Q: The target is a phosphopantetheine-binding protein from Actinomycetes: MDGLPLTSSGKLDRNALPAPEQSTTATGRGPRDHTEEVLCRLFAELLGVDEVGIDVDFFEHGGHSLLATRLIGRIRKELKVDVKVTMVFRSPTVAQLAAQIEKLSTSSRPQLRPMNV

The starting binder is an antibody Fv, numbered sequentially along each chain: VH: DVQLQESGPSLVKPSQTLSLTCSVTGDSISLGQWSWIRKFPGNRLEYMGYVIPGDNTFYNPSLKSRISITRDTSKNQYYLDLNSVTTEDTATYYCANRQTGYWGQGTLVTVSA VL: DIVLTQSPATLSVTPGNSVSLSCRASQSIDQLLHWYQQKSHESPRLLIKFADELASGIPSRFSGSGSGTDFTLSINSVETEDFGMYFCQQLFGEPSTFGGGTKLEIK

How does it sit?

A: Light-chain Asp30, Gln31, Leu32, Phe50 and Asp52 cover the target's Lys84 and the helix bearing Val85, Thr86, Phe89 and Arg90, while light-chain Phe92 reaches Ser65. Heavy-chain Leu31, Gly32 and Pro53 meet the target's Glu60. All structures and binding changes here are computer predictions, not laboratory measurements.

Q: Light-chain Leu32 packs on the target's Val85, Thr86 and Phe89, and Asp52 forms a salt bridge with Arg90. Does L32S/D52V reduce affinity?

A: Yes, predicted affinity falls sharply, and no reliable pose emerges. Losing either the hydrophobic packing or the charge pair could explain it.

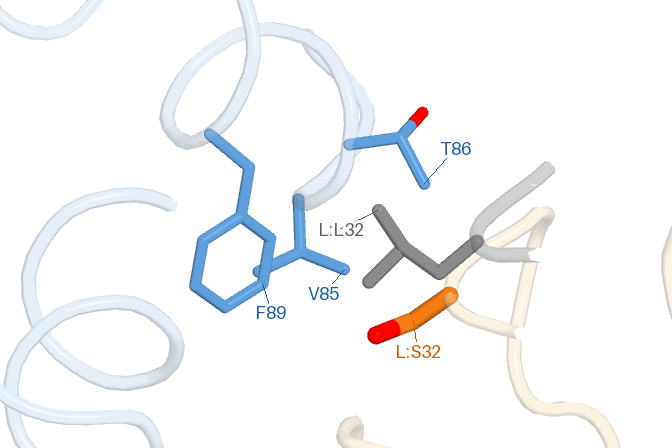
Light-chain L32S by the target's Val85, Thr86 and Phe89, with the old side chain gray, the new orange and target residues blue. Only one of the repeated predictions is pictured each time, with dashes for its possible hydrogen bonds; the text follows the consensus of the predictions, so the two can differ.

Q: Heavy-chain Leu31 rests on the target's Glu60, and Ile52 grazes Phe59, Glu60 and Gly62. What's L31Y/I52H likely to do to binding?

A: Likely diminish it greatly. The model cannot place this variant with confidence; one or both rings may fit poorly here.

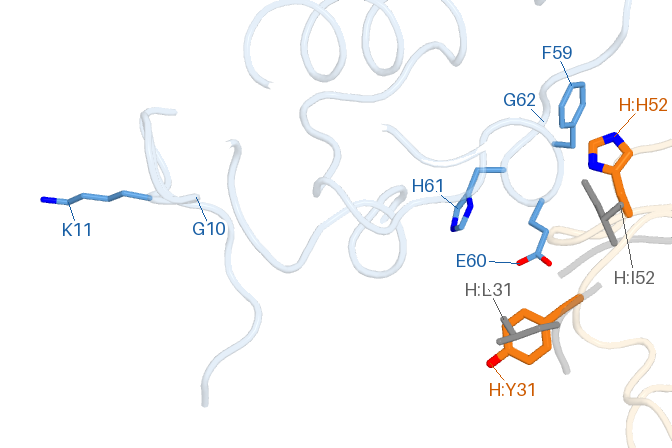
Heavy-chain L31Y/I52H near the target's Phe59, Glu60, His61 and Gly62.

Q: Light-chain Gln31 packs on the target's Thr86 and hydrogen-bonds to it through its backbone; Glu53 brushes Arg90. Does Q31N/E53W bind less well than the parent, the best design so far?

A: Yes, far less well in the prediction, with no dependable pose. Asparagine shortens the reach and tryptophan replaces an acid near arginine, but their effects cannot be separated.

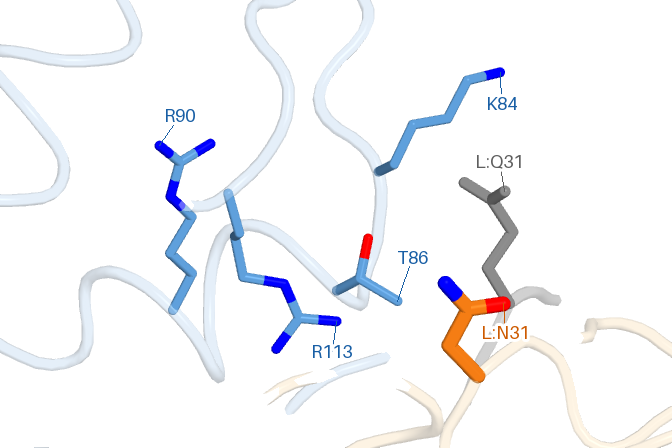
Light-chain Q31N near the target's Lys84, Thr86 and Arg90.

Q: Light-chain Leu32 lies on the target's Val85, Thr86 and Phe89, and Gly93 skims Ser65. Does L32T/G93S tend to improve or spoil binding?

A: It is predicted to spoil it. The pose shifts, and Thr32 keeps Phe89 and gains a backbone hydrogen bond to Thr86 but loses Val85. Ser93 makes no lasting contact. Reduced hydrophobic coverage may contribute.

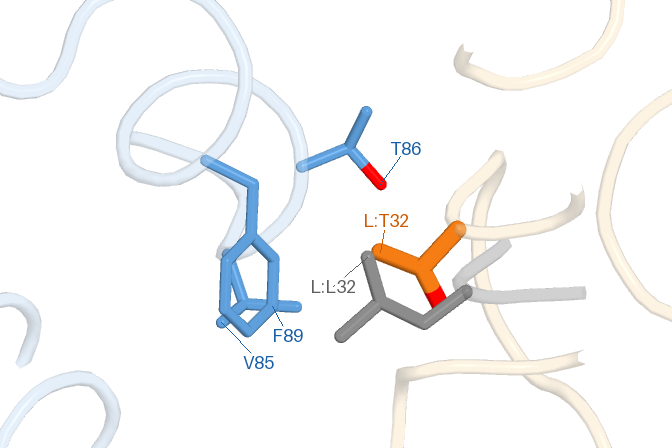
Light-chain L32T by the target's Val85, Thr86 and Phe89.

Q: Does light-chain G93N alone, at that glycine skimming the target's Ser65, reduce affinity?

A: Yes, computed affinity drops steeply. Asn93 still only grazes Ser65. Despite gains elsewhere, light-chain Asp30 loses its Lys84 packing and hydrogen bonds to Val85 and Thr86. The loop may need glycine's backbone freedom.

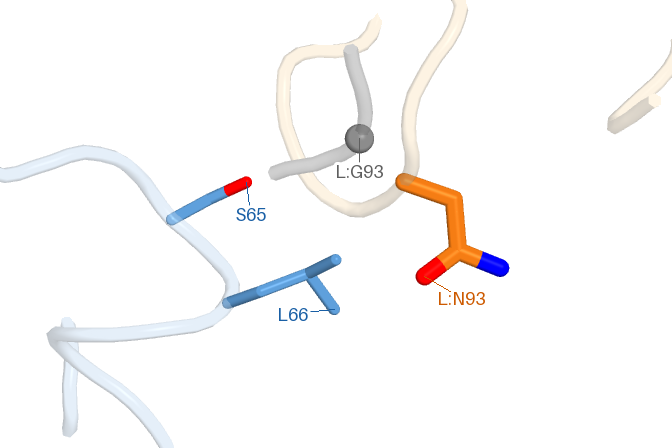
Light-chain G93N near the target's Ser65 and Leu66.

Q: Heavy-chain Asp55 has no stable target contact. Light-chain Asp30 packs on the target's Lys84 and Val85 and hydrogen-bonds to Thr86 and the Val85 backbone. What's heavy-chain D55E with light-chain D30N likely to do?

A: Likely weaken binding greatly, leaving no trustworthy pose. Losing the charge beside Lys84 is a plausible cause, though D55E may contribute.

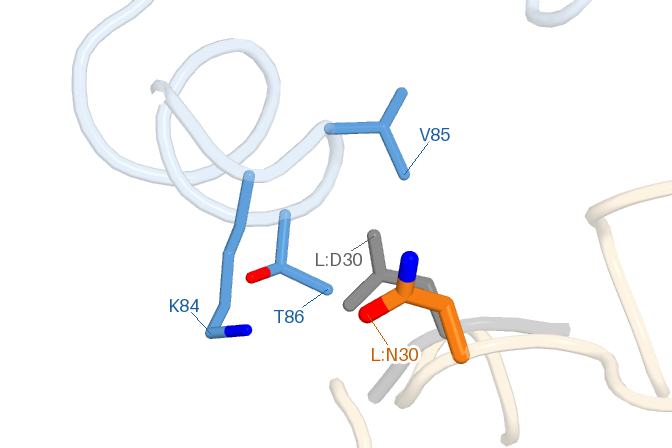
Light-chain D30N by the target's Lys84, Val85 and Thr86.

Q: Light-chain Phe92 shares the target's Val85 with Leu32 and makes a backbone hydrogen bond to Ser65. Does L32F/F92Y bind less well than the parent?

A: Yes, it is modelled to bind less well. Phe32 keeps leucine's partners, but the pose moves, Tyr92 loses steady contact and light-chain Asp30 loses its hydrogen bonds. Added bulk may displace these loops.

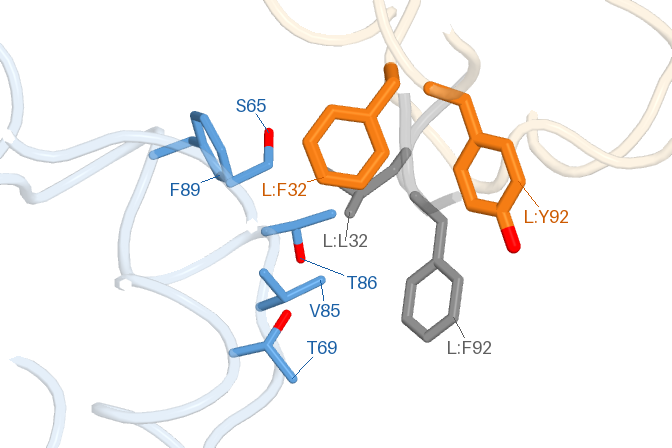
Light-chain L32F/F92Y near the target's Ser65, Val85, Thr86 and Phe89.

Q: Heavy-chain Arg98 makes no consistent target contact. Does R98L improve or spoil binding?

A: It is expected to spoil it badly, and no convincing pose appears. The contacts do not explain this.

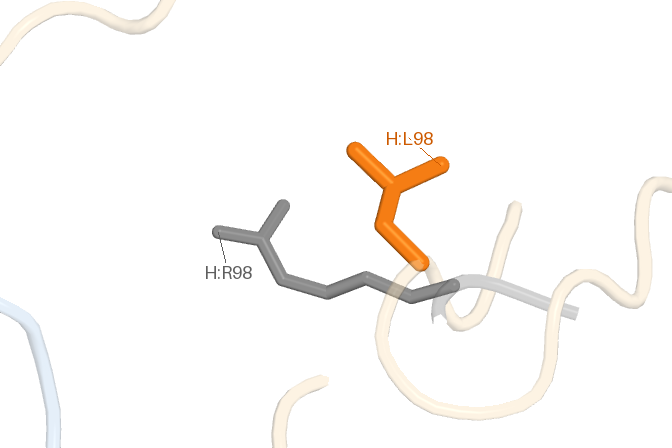
Heavy-chain R98L, with no target residue close enough to draw.

Q: Light-chain Phe50 packs on the target's Thr86, Phe89 and Arg90, with a backbone hydrogen bond to Arg90, which Glu53 brushes. Does F50D/E53Q reduce affinity?

A: Yes, predicted affinity plunges, and the placement is uncertain. Aspartate probably suits Phe89's nonpolar surface poorly, although removing Glu53's charge could also matter.

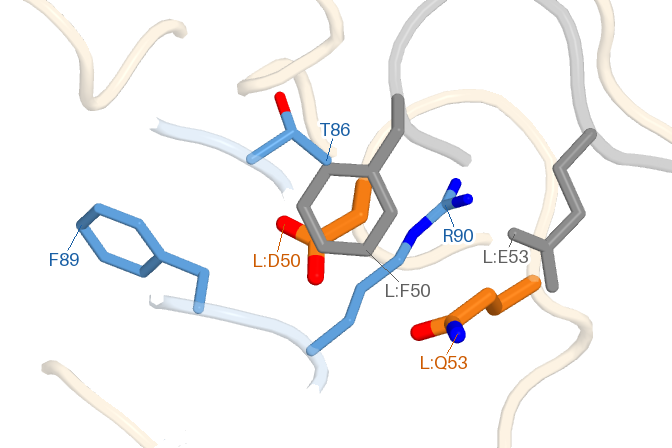
Light-chain F50D/E53Q near the target's Thr86, Phe89 and Arg90.

Q: The backbone of heavy-chain Gly32 hydrogen-bonds to the target's Glu60, and Ile52 grazes Phe59, Glu60 and Gly62. What's G32K/I52R likely to do to binding?

A: Likely diminish it severely, with no credible pose. Positive charges might suit Glu60, but there may be no room for these long side chains.

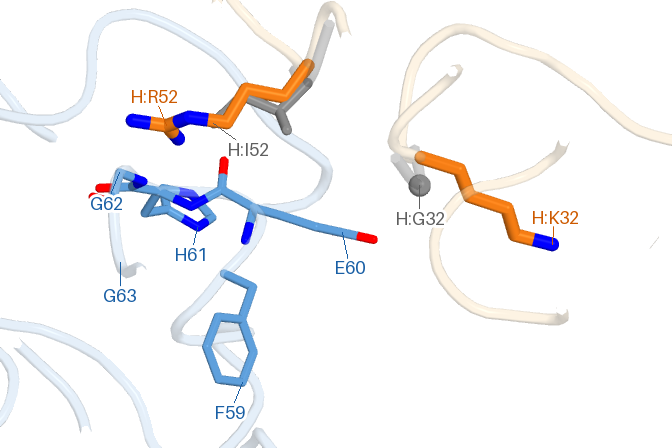
Heavy-chain G32K/I52R, overlaid on the parent's pose, near the target's Phe59 through Gly63.

Q: Light-chain Asp30 sits against the target's Lys84, hydrogen-bonding to Val85 and Thr86. Does D30E bind less well than the parent?

A: No, it is predicted to bind better and becomes the parent. Glu30 keeps those contacts and adds a hydrogen bond to the Thr86 backbone. Heavy-chain Gln33, Ile52 and Pro53 gain contacts with the target's Phe59, Gly62 and His61, respectively. The longer acid probably reaches the exposed backbone NH groups at the helix's start more easily.

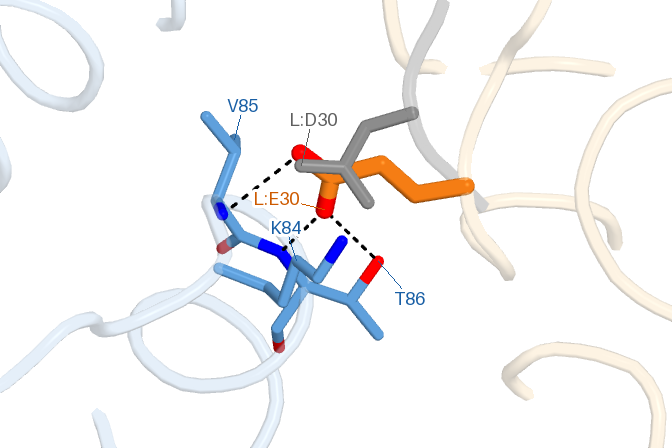
Light-chain D30E by the target's Lys84, Val85 and Thr86.

Q: Heavy-chain Gln33 now packs on the target's Phe59 and hydrogen-bonds to the Phe59 and Gly63 backbones. Light-chain Gln31 bonds to Thr86 and Arg90. Does heavy-chain Q33E with light-chain Q31H improve or spoil binding?

A: The prediction is that it spoils it greatly, without a reliable pose. Glutamate cannot donate hydrogen bonds as glutamine does, and histidine may miss Arg90; either could be responsible.

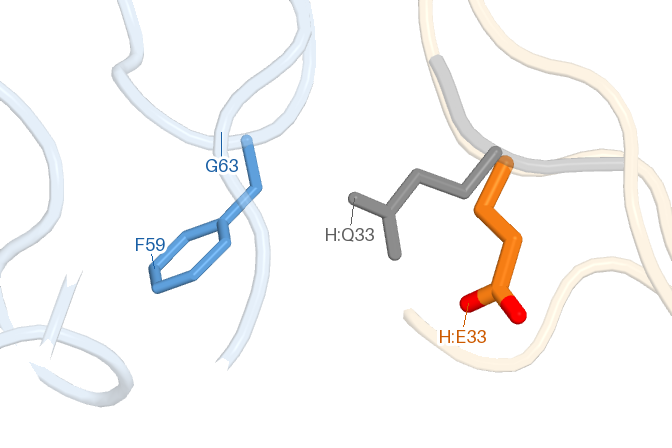
Heavy-chain Q33E, overlaid on the parent's pose, by the target's Phe59 and Gly63.

Q: Heavy-chain Leu31 now packs on the target's His61, while light-chain Phe92 contacts Ser65 and Val85. Does heavy-chain L31R with light-chain F92L reduce affinity?

A: No, computed affinity increases, and both carry forward. The pose shifts and sheds some contacts. Leu92 keeps the Ser65 backbone bond and Val85 packing, while Arg31 only grazes Glu60 and His61. A better-fitting leucine or attraction to Glu60 might help, but the contacts give no clear explanation.

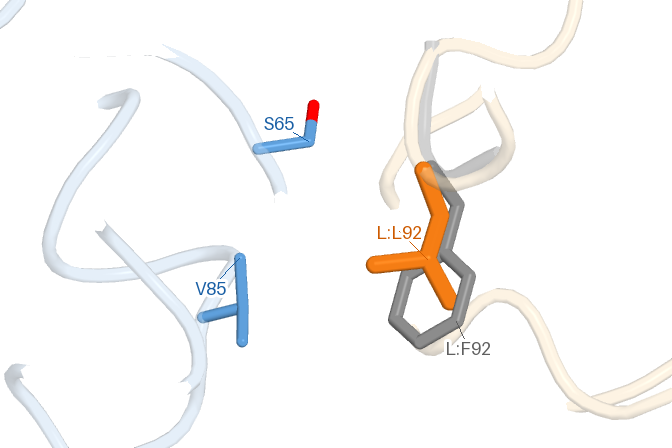
Light-chain F92L by the target's Ser65 and Val85.

Q: Light-chain Leu32 still covers the target's Val85, Thr86 and Phe89, and Glu94 packs on Ser65 and hydrogen-bonds to its backbone. What's L32R/E94K likely to do?

A: Likely diminish binding greatly, with no dependable placement. Arginine brings charge to a largely hydrophobic patch, and lysine cannot accept hydrogen bonds as glutamate does. Either may hurt.

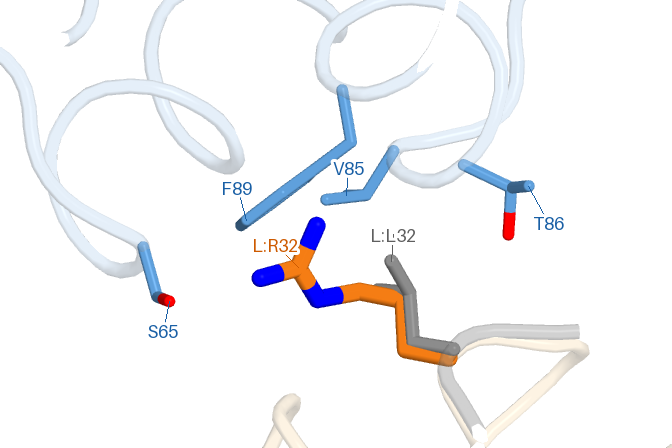
Light-chain L32R, overlaid on the parent's pose, near the target's Ser65, Val85, Thr86 and Phe89.

Q: With light-chain Leu32 on that same patch, does L32F alone bind less well than the parent?

A: Yes, much less well in the model. Phe32 touches the same residues, but the pose shifts and light-chain Glu30 loses its contacts with the target's Lys84 and Val85. Shape seems to matter here as well as hydrophobicity.

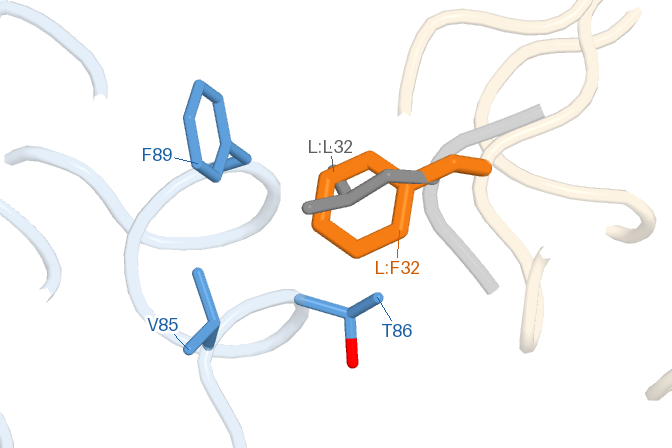
Light-chain L32F by the target's Val85, Thr86 and Phe89.

Q: Heavy-chain Gln99 hydrogen-bonds to the target's Asp57, and light-chain Phe50 lies on Phe89 and Arg90. Does heavy-chain Q99K with light-chain F50L improve or spoil binding?

A: It is predicted to improve it, and both are kept. Leu50 preserves the packing and the backbone bond to Arg90, while Lys99 packs on Glu60. As the pose shifts, heavy-chain Arg31 and Pro53 settle on His61, and Arg98 on Phe59. Charge complementarity or leucine's fit could help; neither mutation is tested alone.

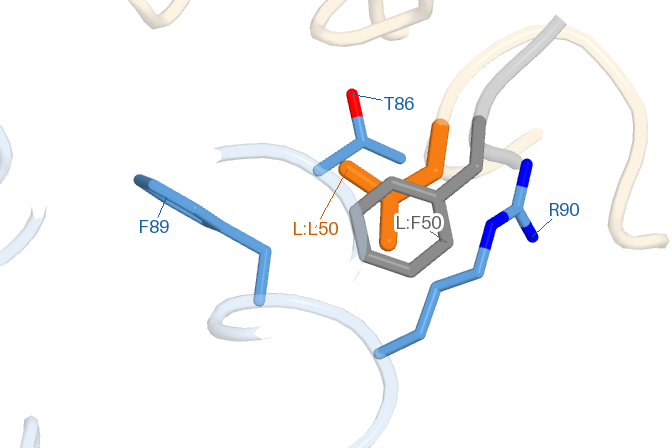
Light-chain F50L near the target's Thr86, Phe89 and Arg90.

Q: Which design is best overall?

A: That variant, carrying heavy-chain L31R/Q99K and light-chain D30E/F50L/F92L. It has a confidently modelled interface and is predicted to bind far better than the start: VH: DVQLQESGPSLVKPSQTLSLTCSVTGDSISRGQWSWIRKFPGNRLEYMGYVIPGDNTFYNPSLKSRISITRDTSKNQYYLDLNSVTTEDTATYYCANRKTGYWGQGTLVTVSA VL: DIVLTQSPATLSVTPGNSVSLSCRASQSIEQLLHWYQQKSHESPRLLIKLADELASGIPSRFSGSGSGTDFTLSINSVETEDFGMYFCQQLLGEPSTFGGGTKLEIK

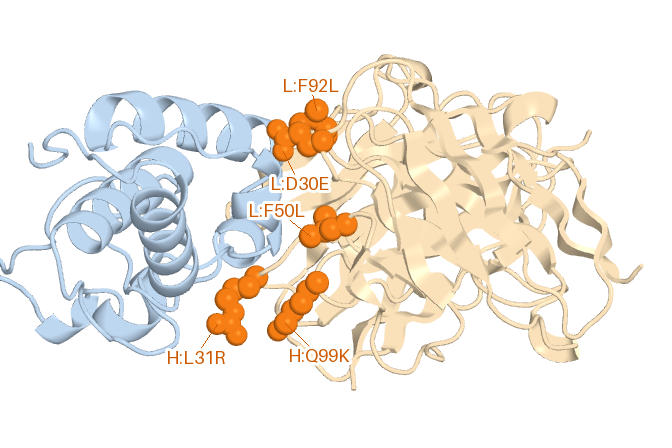
The final complex, with the target pale blue, the binder pale orange and mutated side chains as orange spheres.

Q: What does this target want from a binder?

A: On the light chain, the predictions favor glutamate at 30 to hydrogen-bond with the target's Val85 and Thr86, and leucines at 32, 50 and 92 to cover Val85 and Phe89. They favor keeping Gln31, Asp52 and Glu53 around the target's Arg90, the two acids forming salt bridges, and glycine at 93.

On the heavy chain, they favor Gly32 for its backbone bond to the target's Glu60, Ile52 and Pro53 against Gly62, and Arg98 against Phe59. Basic residues at 31 and 99 appear to suit the Glu60 and His61 patch, though each arrives with another mutation.

They most clearly disfavor light-chain L32F and G93N and heavy-chain R98L. Paired mutations also caution against polar residues at light-chain 32 or 50, losing the acid at light-chain 30, and bulky replacements at heavy-chain 32 or 52.